The target is the FMN reductase (NADH) RutF from Pseudomonadota.

Target sequence: MQSQTLLADTPLQSPYVEKQDFRDAMARLGSAVNIITTDGPAGRAGFTASAVCSVTDTPPTLLVCLNRSASVYSVFKQNQTLCVNTLAAEHESLSNLFGGKTPMELRFSAARWSTLATGSPILHGAVVSFDCQIGQIVSVGTHDIFFCQALALTRNDDSHGLAYFDRRYHSLLKQ

Starting binder sequence: SKPFEDLSPEEKIERLEEIIRNLPFIIEALKKVAARGKFDPKKFIKAVIENVKDQLNGELDIYRDFYEGDDDDDDR

Backbone model:
Amino acid sequence: MQSQTLLADTPLQSPYVEKQDFRDAMARLGSAVNIITTDGPAGRAGFTASAVCSVTDTPPTLLVCLNRSASVYSVFKQNQTLCVNTLAAEHESLSNLFGGKTPMELRFSAARWSTLATGSPILHGAVVSFDCQIGQIVSVGTHDIFFCQALALTRNDDSHGLAYFDRRYHSLLKQ
Amino acid sequence: SKPFEDLSPEEKIERLEEIIRNLPFIIEALKKVAARGKFDPKKFIKAVIENVKDQLNGELDIYRDFYEGDDDDDDR
């Protein structure tokens, strides 16, 4: 009986799922792929992300989750603006470039960019781009949730989508 | 994500096809950086080689980077 009680009380056993099991399960959730960009007083940065979700349309709000240990975190935090560029089917290679550790100059040279309201880079050919002011920030564990109000947007209604499922990229064909 | 050597034969071919698709794209980006006159070949070519190594080893993974962050740059 003591082994069962010890197992239940030991600091070696978490009540939560194992980290790798959680990551593997999340990789099968199926998600759009985005490149999140910023440009402002702290400089220009961008990274690949799937942790984006609609929150409300009153006011128009989405969320972006960001690891506080990511090298780009402080740039986004200081600039207080970002653009969510939802990737089209043709953007798999661009996603890999922004998802790695390559210098920002190389990443941004790989595509065409414009600006709208915030100065954050808007990806030419994105399915949609949400140009946002960062509002409330909430910390959970190792990550921050950035609640972002959309000030401007673009749409490419003829594009095909890009999804990430089971750690592979998939084209989402527009009918 | 599995390292290359642990993949099935079909998965190995697919991983190589991804690298083949990505590399010309990165090379075009390098050409654009070089045209701007500030090209440091050692920095940028090294970065491309590391990107290919990461892709081969299954380390270009949206969820891996999201949960782990960028905390091992000391080896660069």

All structures and binding effects described here were computed, and none was measured.

## Variant 1

The first variant was Phe25→Val + Phe44→Asp + Glu59→Asp + Leu60→Tyr. Phe25, in the binder's first helix, lay against the target's Ser93, Leu94 and Ala110, and Phe44, in the second, against its Pro103, Glu105 and Leu106. In the following loop, Glu59 made no lasting contact and Leu60 touched the target's Asn96.

With these mutations, predicted affinity held steady, so the starting design was kept. Val25 retained only the target's Ser93 and Asp44 merely grazed its Pro103, but Tyr60 hydrogen-bonded to its Tyr169 and Ser95 backbone. The new bonds may have offset the lost packing.

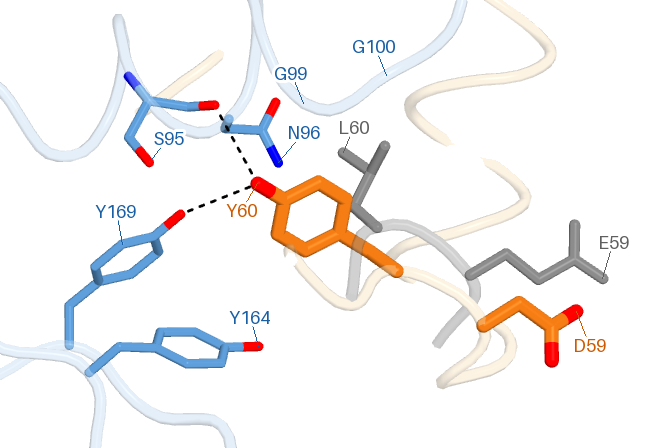
Leu60→Tyr and Glu59→Asp near the target's Ser95, Asn96 and Tyr169, with old side chains gray, new ones orange and target residues blue. Dashes in these pictures mark polar contacts in a single prediction; the discussion ignores those that don't recur across predictions.

## Variant 2

Next came Lys32→Glu + Gln55→Glu + Ile62→Val + Phe66→Gln. Lys32 touched the target's Ser109, while Gln55 had no steady partner. In the third helix, Ile62 met the target's Val33, Thr48 and Tyr164, and Phe66 its Ala51, Cys65 and His143.

This was likely a far poorer binder than the starting design. Val62 kept its neighbors, but Glu32 scarcely reached the target and Gln66 held only a backbone hydrogen bond to the target's His143. Lost packing may have contributed, though no single mutation could be blamed.

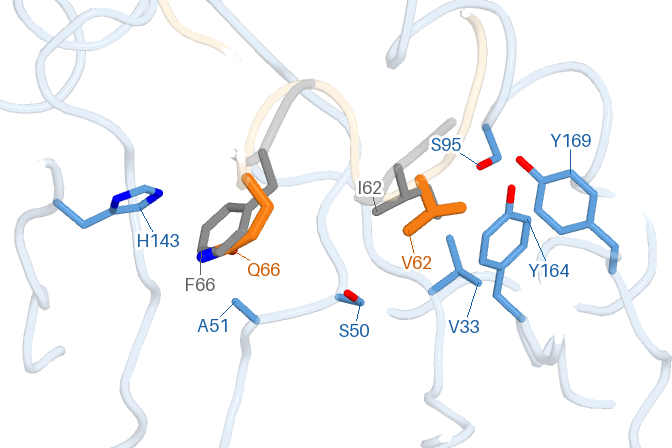
Ile62→Val and Phe66→Gln beside the target's Val33, Ala51, His143 and Tyr164.

## Variant 3

Phe25→Glu + Ile62→Val + Asp72→Thr revisited two packing residues and changed a tail residue that brushed the target's Lys101.

The predicted consequence for complex formation was a loss. Glu25 hydrogen-bonded to the target's Ser93 but left its Leu94 and Ala110, and Val62 lost its Val33 and Thr48 while gaining Ala49. A carboxylate probably suited the partly nonpolar patch poorly, and the shorter valine may also have cost something.

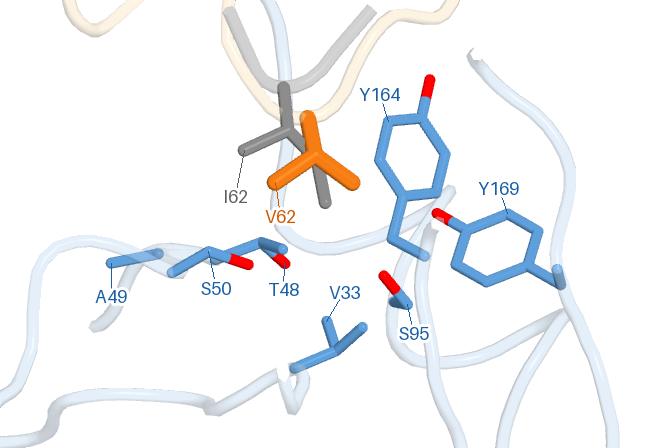
Ile62→Val among the target's Val33, Thr48, Ala49 and Tyr164.

## Variant 4

In Glu14→Gln + Lys32→Arg + Phe44→Met, the mutations replaced a salt bridge to the target's Arg168, a contact with its Ser109 and the ring over its Pro103, Glu105 and Leu106.

Predicted affinity came out flat. Gln14 still hydrogen-bonded to the target's Arg168, Arg32 bonded to its Ser109 backbone, and Met44 touched only its Pro103. Twice now Phe44 had been removed without a net penalty, suggesting that its ring was dispensable.

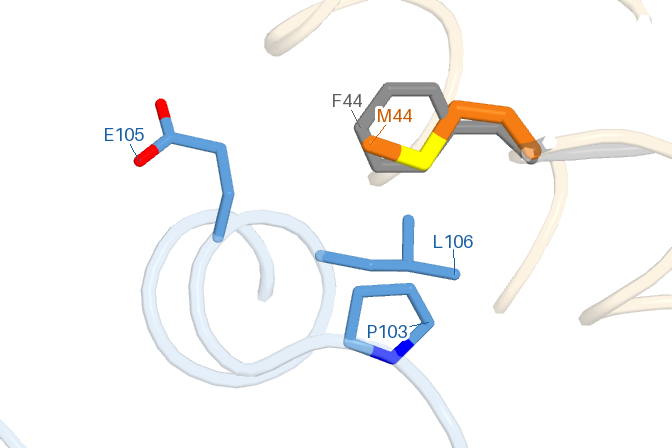
Phe44→Met next to the target's Pro103, Glu105 and Leu106.

## Variant 5

This variant carried Leu30→Val + Arg36→Ala + Phe66→Arg + Tyr67→Lys. Leu30 rested on the target's Leu106, and Arg36 paired with its Glu105. Phe66 lay by the target's Cys65, and Tyr67 against its Phe22 and Arg23.

The result was a large loss of predicted affinity. No reliable bound arrangement emerged, so new contacts could not be read. Swapping two aromatic rings for positive charges near the target's Arg23 was a plausible cause.

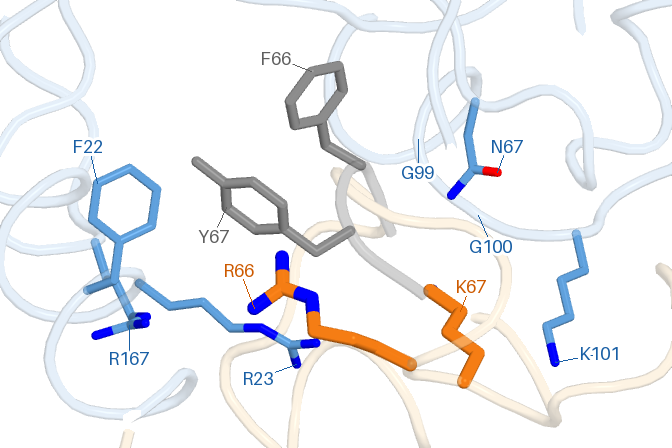
Phe66→Arg and Tyr67→Lys, laid onto the earlier design's pose, near the target's Phe22, Arg23 and Lys101.

## Variant 6

The mutations were Ile26→Met + Val33→Leu + Ile62→Leu + Tyr63→Thr. Ile26 only skimmed the target's Leu97 and Leu106, Val33 touched its Glu105 and Leu106, and Ile62 met its Val33, Thr48 and Tyr164. Tyr63 packed against the target's Met26, Ala27 and Tyr164 and made two hydrogen bonds.

Carrying these four, the binder was predicted to gain affinity, and it became the best design so far. Met26 packed against the target's Leu97, Leu33 additionally reached its Ser109, and Leu62 gained a backbone hydrogen bond to its Tyr164. The smaller Thr63 settled on the target's Arg23 and Ala27. Longer nonpolar side chains on the first helix may have closed gaps, but the credit belonged to the set, which was carried forward whole.

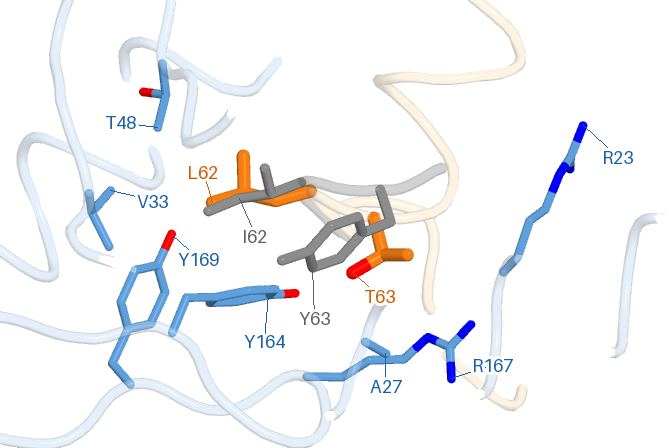
Ile62→Leu and Tyr63→Thr beside the target's Arg23, Ala27, Thr48 and Tyr164.

## Variant 7

Ala29→Gln + Phe44→Ile + Leu62→Gln changed three nonpolar residues. Ala29 sat against the target's Ala110, Phe44 over its Pro103, Glu105 and Leu106, and Leu62 against its Thr48 and Tyr164.

This was likely a much weaker binder than the best design so far, and it could not be placed on the target with confidence. Glutamine may have been too bulky at 29, too polar at 62, or both.

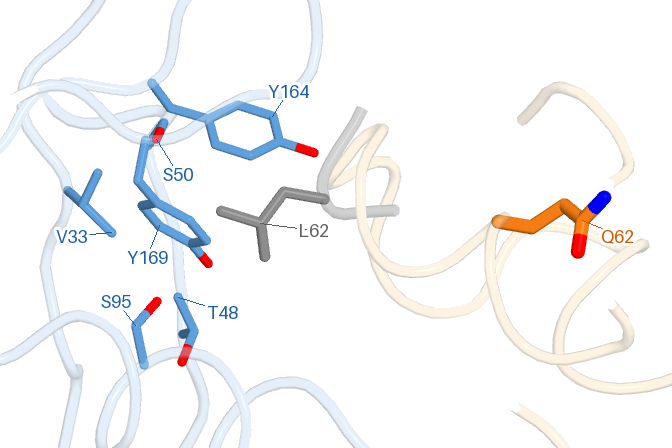
Leu62→Gln, laid onto the earlier design's pose, near the target's Val33, Thr48 and Tyr164.

## Variant 8

The next set was Phe25→Trp + Ala29→Ser + Asp61→Glu + Thr63→Ile. Phe25 now covered the target's Ser93, Leu94, Leu97 and Ala110, with Ala29 alongside. Asp61 formed a salt bridge with the target's Arg167, and Thr63 touched its Arg23 and Ala27.

The computed effect on complex formation was a large loss. Glu61 and Ile63 preserved their contacts, whereas Trp25 and Ser29 hardly touched the target. Tryptophan was perhaps too large to let the first helix lie close.

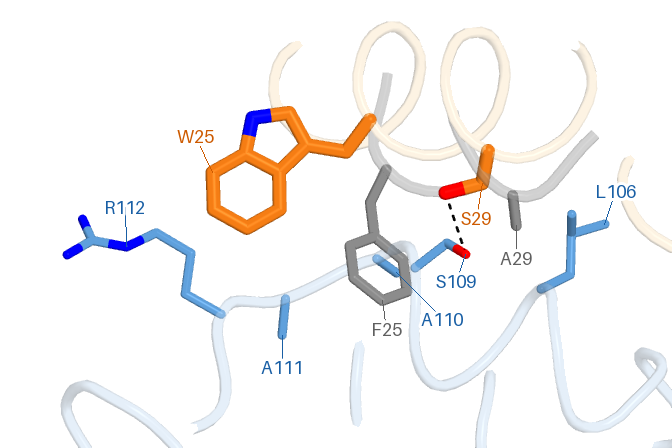
Phe25→Trp and Ala29→Ser near the target's Leu106, Ser109 and Ala110, with the old binder laid onto the new pose.

## Variant 9

Phe44→Tyr + Leu62→Ile + Phe66→Tyr + Tyr67→Phe made four conservative swaps, at residues facing the target's Pro103, Tyr164, Cys65 and Phe22, respectively.

Predicted affinity was down. Packing survived throughout, but Ile62 lacked the backbone hydrogen bond to the target's Tyr164, and Tyr66 lacked the one to its Asn67. Because Asp61 gained a bond to the target's Tyr164, the contacts did not clearly explain the drop.

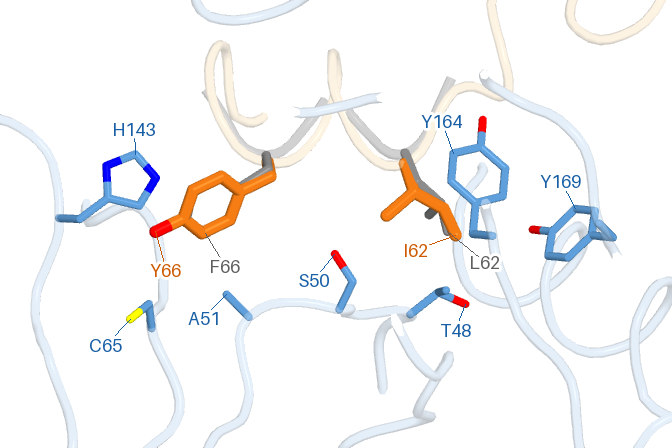
Leu62→Ile and Phe66→Tyr among the target's Thr48, Cys65, His143 and Tyr164.

## Variant 10

In Ala47→Val + Leu60→Arg + Leu62→Lys + Tyr67→Met, the first two positions had touched the target's Pro103 and Asn96. Leu62 had packed on its Thr48 and Tyr164, and Tyr67 on its Phe22 and Arg23.

The variant showed a steep fall in predicted affinity. The binder shifted, leaving all four new side chains in only glancing contact. A charge at 62 and the missing ring at 67 may have unseated the third helix.

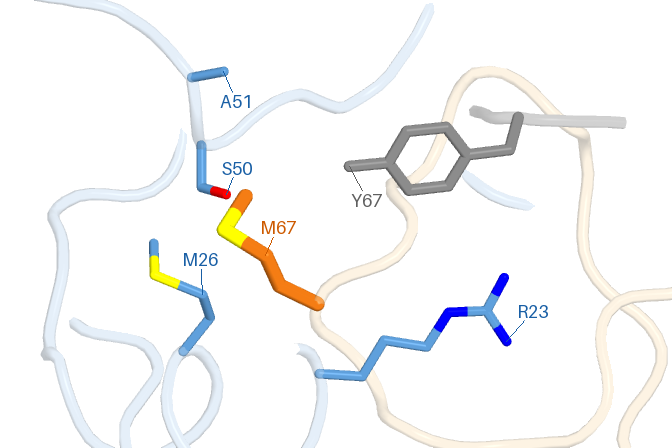
Tyr67→Met near the target's Arg23, Met26 and Ser50, with the old binder laid onto the new pose.

## Variant 11

Phe25→Ile + Leu33→Gly + Lys43→Tyr + Tyr67→Val touched all three helices. Phe25 had covered the target's Leu94 patch, Leu33 its Glu105, Leu106 and Ser109, Lys43 its Pro103, and Tyr67 its Phe22 and Arg23.

With these changes, affinity was expected to fall sharply, and no dependable complex was obtained. Glycine removes side-chain packing and tends to destabilize helices, while valine has much less reach than tyrosine. Either could have mattered.

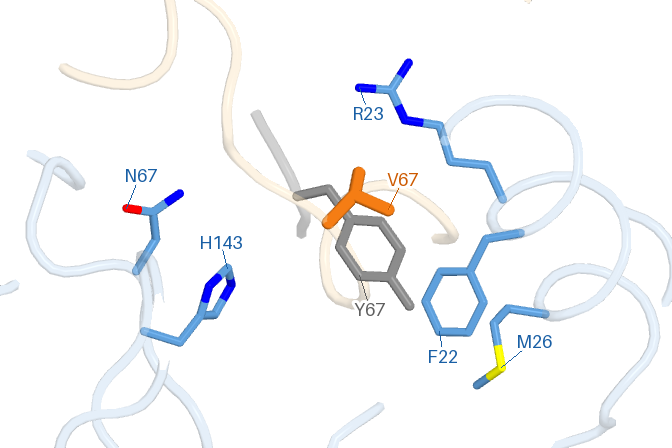
Tyr67→Val beside the target's Phe22, Arg23 and Asn67.

## Variant 12

The mutations here were Phe25→Leu + Asn51→His + Asp65→Arg. Phe25 lay on the target's Ser93, Leu94, Leu97 and Ala110, Asn51 touched its Thr102, and Asp65 only brushed its Gly99.

This was likely a stronger binder, and it became the best design so far, with all three mutations retained. Leu25 kept its predecessor's partners except the target's Leu97, which His51 now reached from the second helix. Arg65 hydrogen-bonded to the target's Gly99 backbone despite the like charge of its nearby Lys101. Leucine may have fitted more comfortably while the other two added contacts, but none was tested alone.

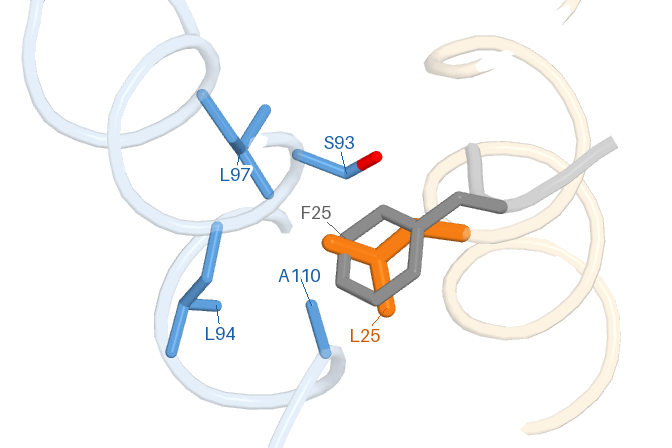
Phe25→Leu by the target's Ser93, Leu94, Leu97 and Ala110.

## Variant 13

Glu14→Tyr + Leu30→Trp + Arg65→His replaced the binder's salt bridge to the target's Arg168, its packing on Leu106 and its hydrogen bond to Gly99.

Complex formation was predicted to suffer. Tyr14 lay against the target's Arg168 without pairing charges, Trp30 barely met its Leu106, and His65 lost the hydrogen bond. Phe44 also came off the target, perhaps because the bulky tryptophan disturbed neighboring packing.

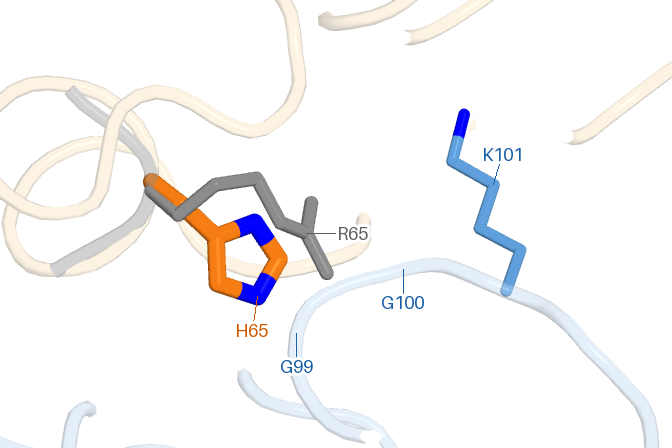
Arg65→His beside the target's Gly99, Gly100 and Lys101.

## Variant 14

Next was Phe44→Leu + Leu60→Met + Phe66→Tyr + Glu68→Arg. Phe44 touched the target's Pro103 and Glu105, Leu60 skimmed its Asn96, Gly99 and Gly100, Phe66 lay by its Cys65, and Glu68 paired with its Arg23.

Predicted affinity was about level, so the best design so far stood. Leu44 lost most contact and Arg68 faced a like charge, but Met60 packed properly against its three neighbors and Tyr66 preserved the ring contacts. Either the changes balanced or the salt bridge contributed little.

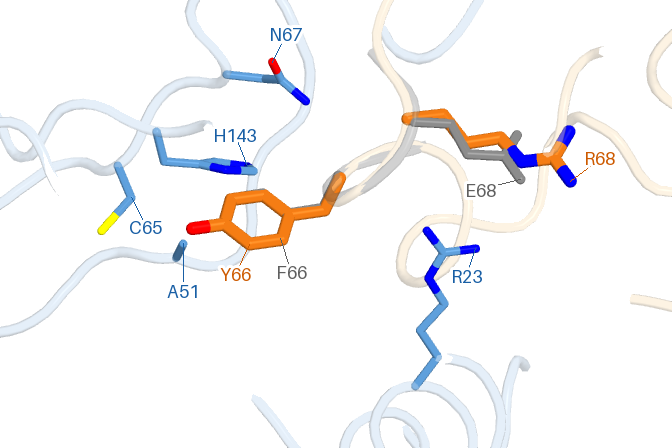
Phe66→Tyr and Glu68→Arg near the target's Arg23, Cys65 and His143.

## Variant 15

In Lys32→Ser + Phe44→Tyr + Asp54→Glu + Phe66→Gln, Lys32 had bonded to the target's Ser109 backbone and Asp54 had grazed its Lys101. The two phenylalanines had packed by the target's Pro103 and Cys65, respectively.

The prediction was parity, and nothing was carried forward. Ser32 barely reached the target and Gln66 again lost the ring's packing, while Glu54 gained contact with the target's Gly100 and a hydrogen bond to its Lys101 backbone. This may have compensated. Phe66 was evidently replaceable here, so its loss alone was a doubtful explanation for variant 2.

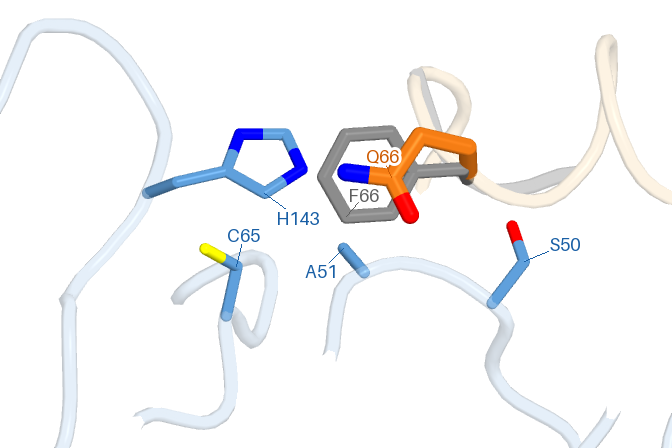
Phe66→Gln beside the target's Ala51, Cys65 and His143.

## Variant 16

Ala29→Leu + Leu30→Ile + Lys43→Val altered the binder's contacts with the target's 103–110 stretch. Ala29 touched the target's Ser109 and Ala110, Leu30 its Leu106, and Lys43 its Pro103 and, through a salt bridge, Glu105.

With this trio, predicted affinity fell a long way. Leu29 kept its partners, but Ile30 and Val43 had none, and the binder's Met26 and Leu33 lost packing too. The larger residue at 29 may have propped the helix away from the target.

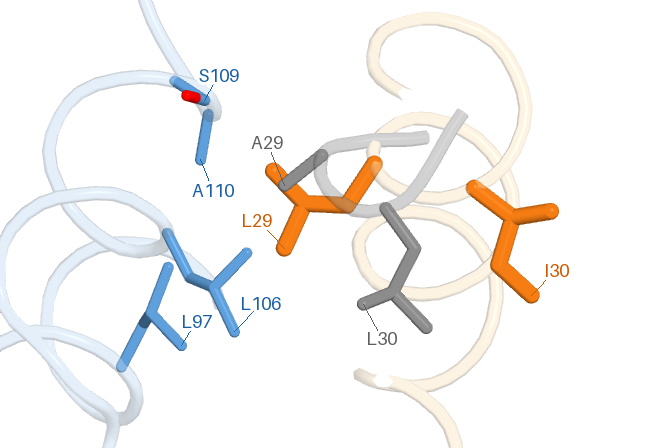
Ala29→Leu and Leu30→Ile near the target's Leu97, Leu106, Ser109 and Ala110.

## What the predictions favor

The best design overall was variant 12, predicted to bind far better than the start, with a confidently modelled interface. It carried Phe25→Leu + Ile26→Met + Val33→Leu + Asn51→His + Ile62→Leu + Tyr63→Thr + Asp65→Arg.

Final sequence: SKPFEDLSPEEKIERLEEIIRNLPLMIEALKKLAARGKFDPKKFIKAVIEHVKDQLNGELDLTRRFYEGDDDDDDR

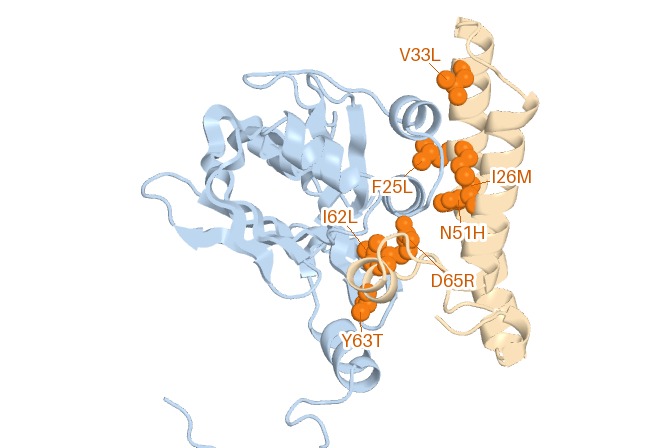
The final complex, with the target pale blue, the binder pale orange and side chains that differ from the start as orange spheres.

Since mutations always came in groups, each preference is an inference. Against the target's Leu94, Leu97, Leu106 and Ala110, the predictions favored a first helix with medium-sized nonpolar side chains at 25, 26, 30 and 33, and a small alanine at 29. In the third helix, they favored leucine at 62 against the target's Thr48 and Tyr164, and tyrosine at 67 against its Phe22 and Arg23. His51 and Arg65 added contacts with the target's Leu97 and Gly99.

The binder's positions 14, 32, 44, 60, 66 and 68 accepted some substitutions without a net predicted cost. The changes to avoid were those seen only in weaker predictions: glutamate or tryptophan at 25, any replacement of Ala29, Leu30 or Tyr67, and polar or charged residues at 62.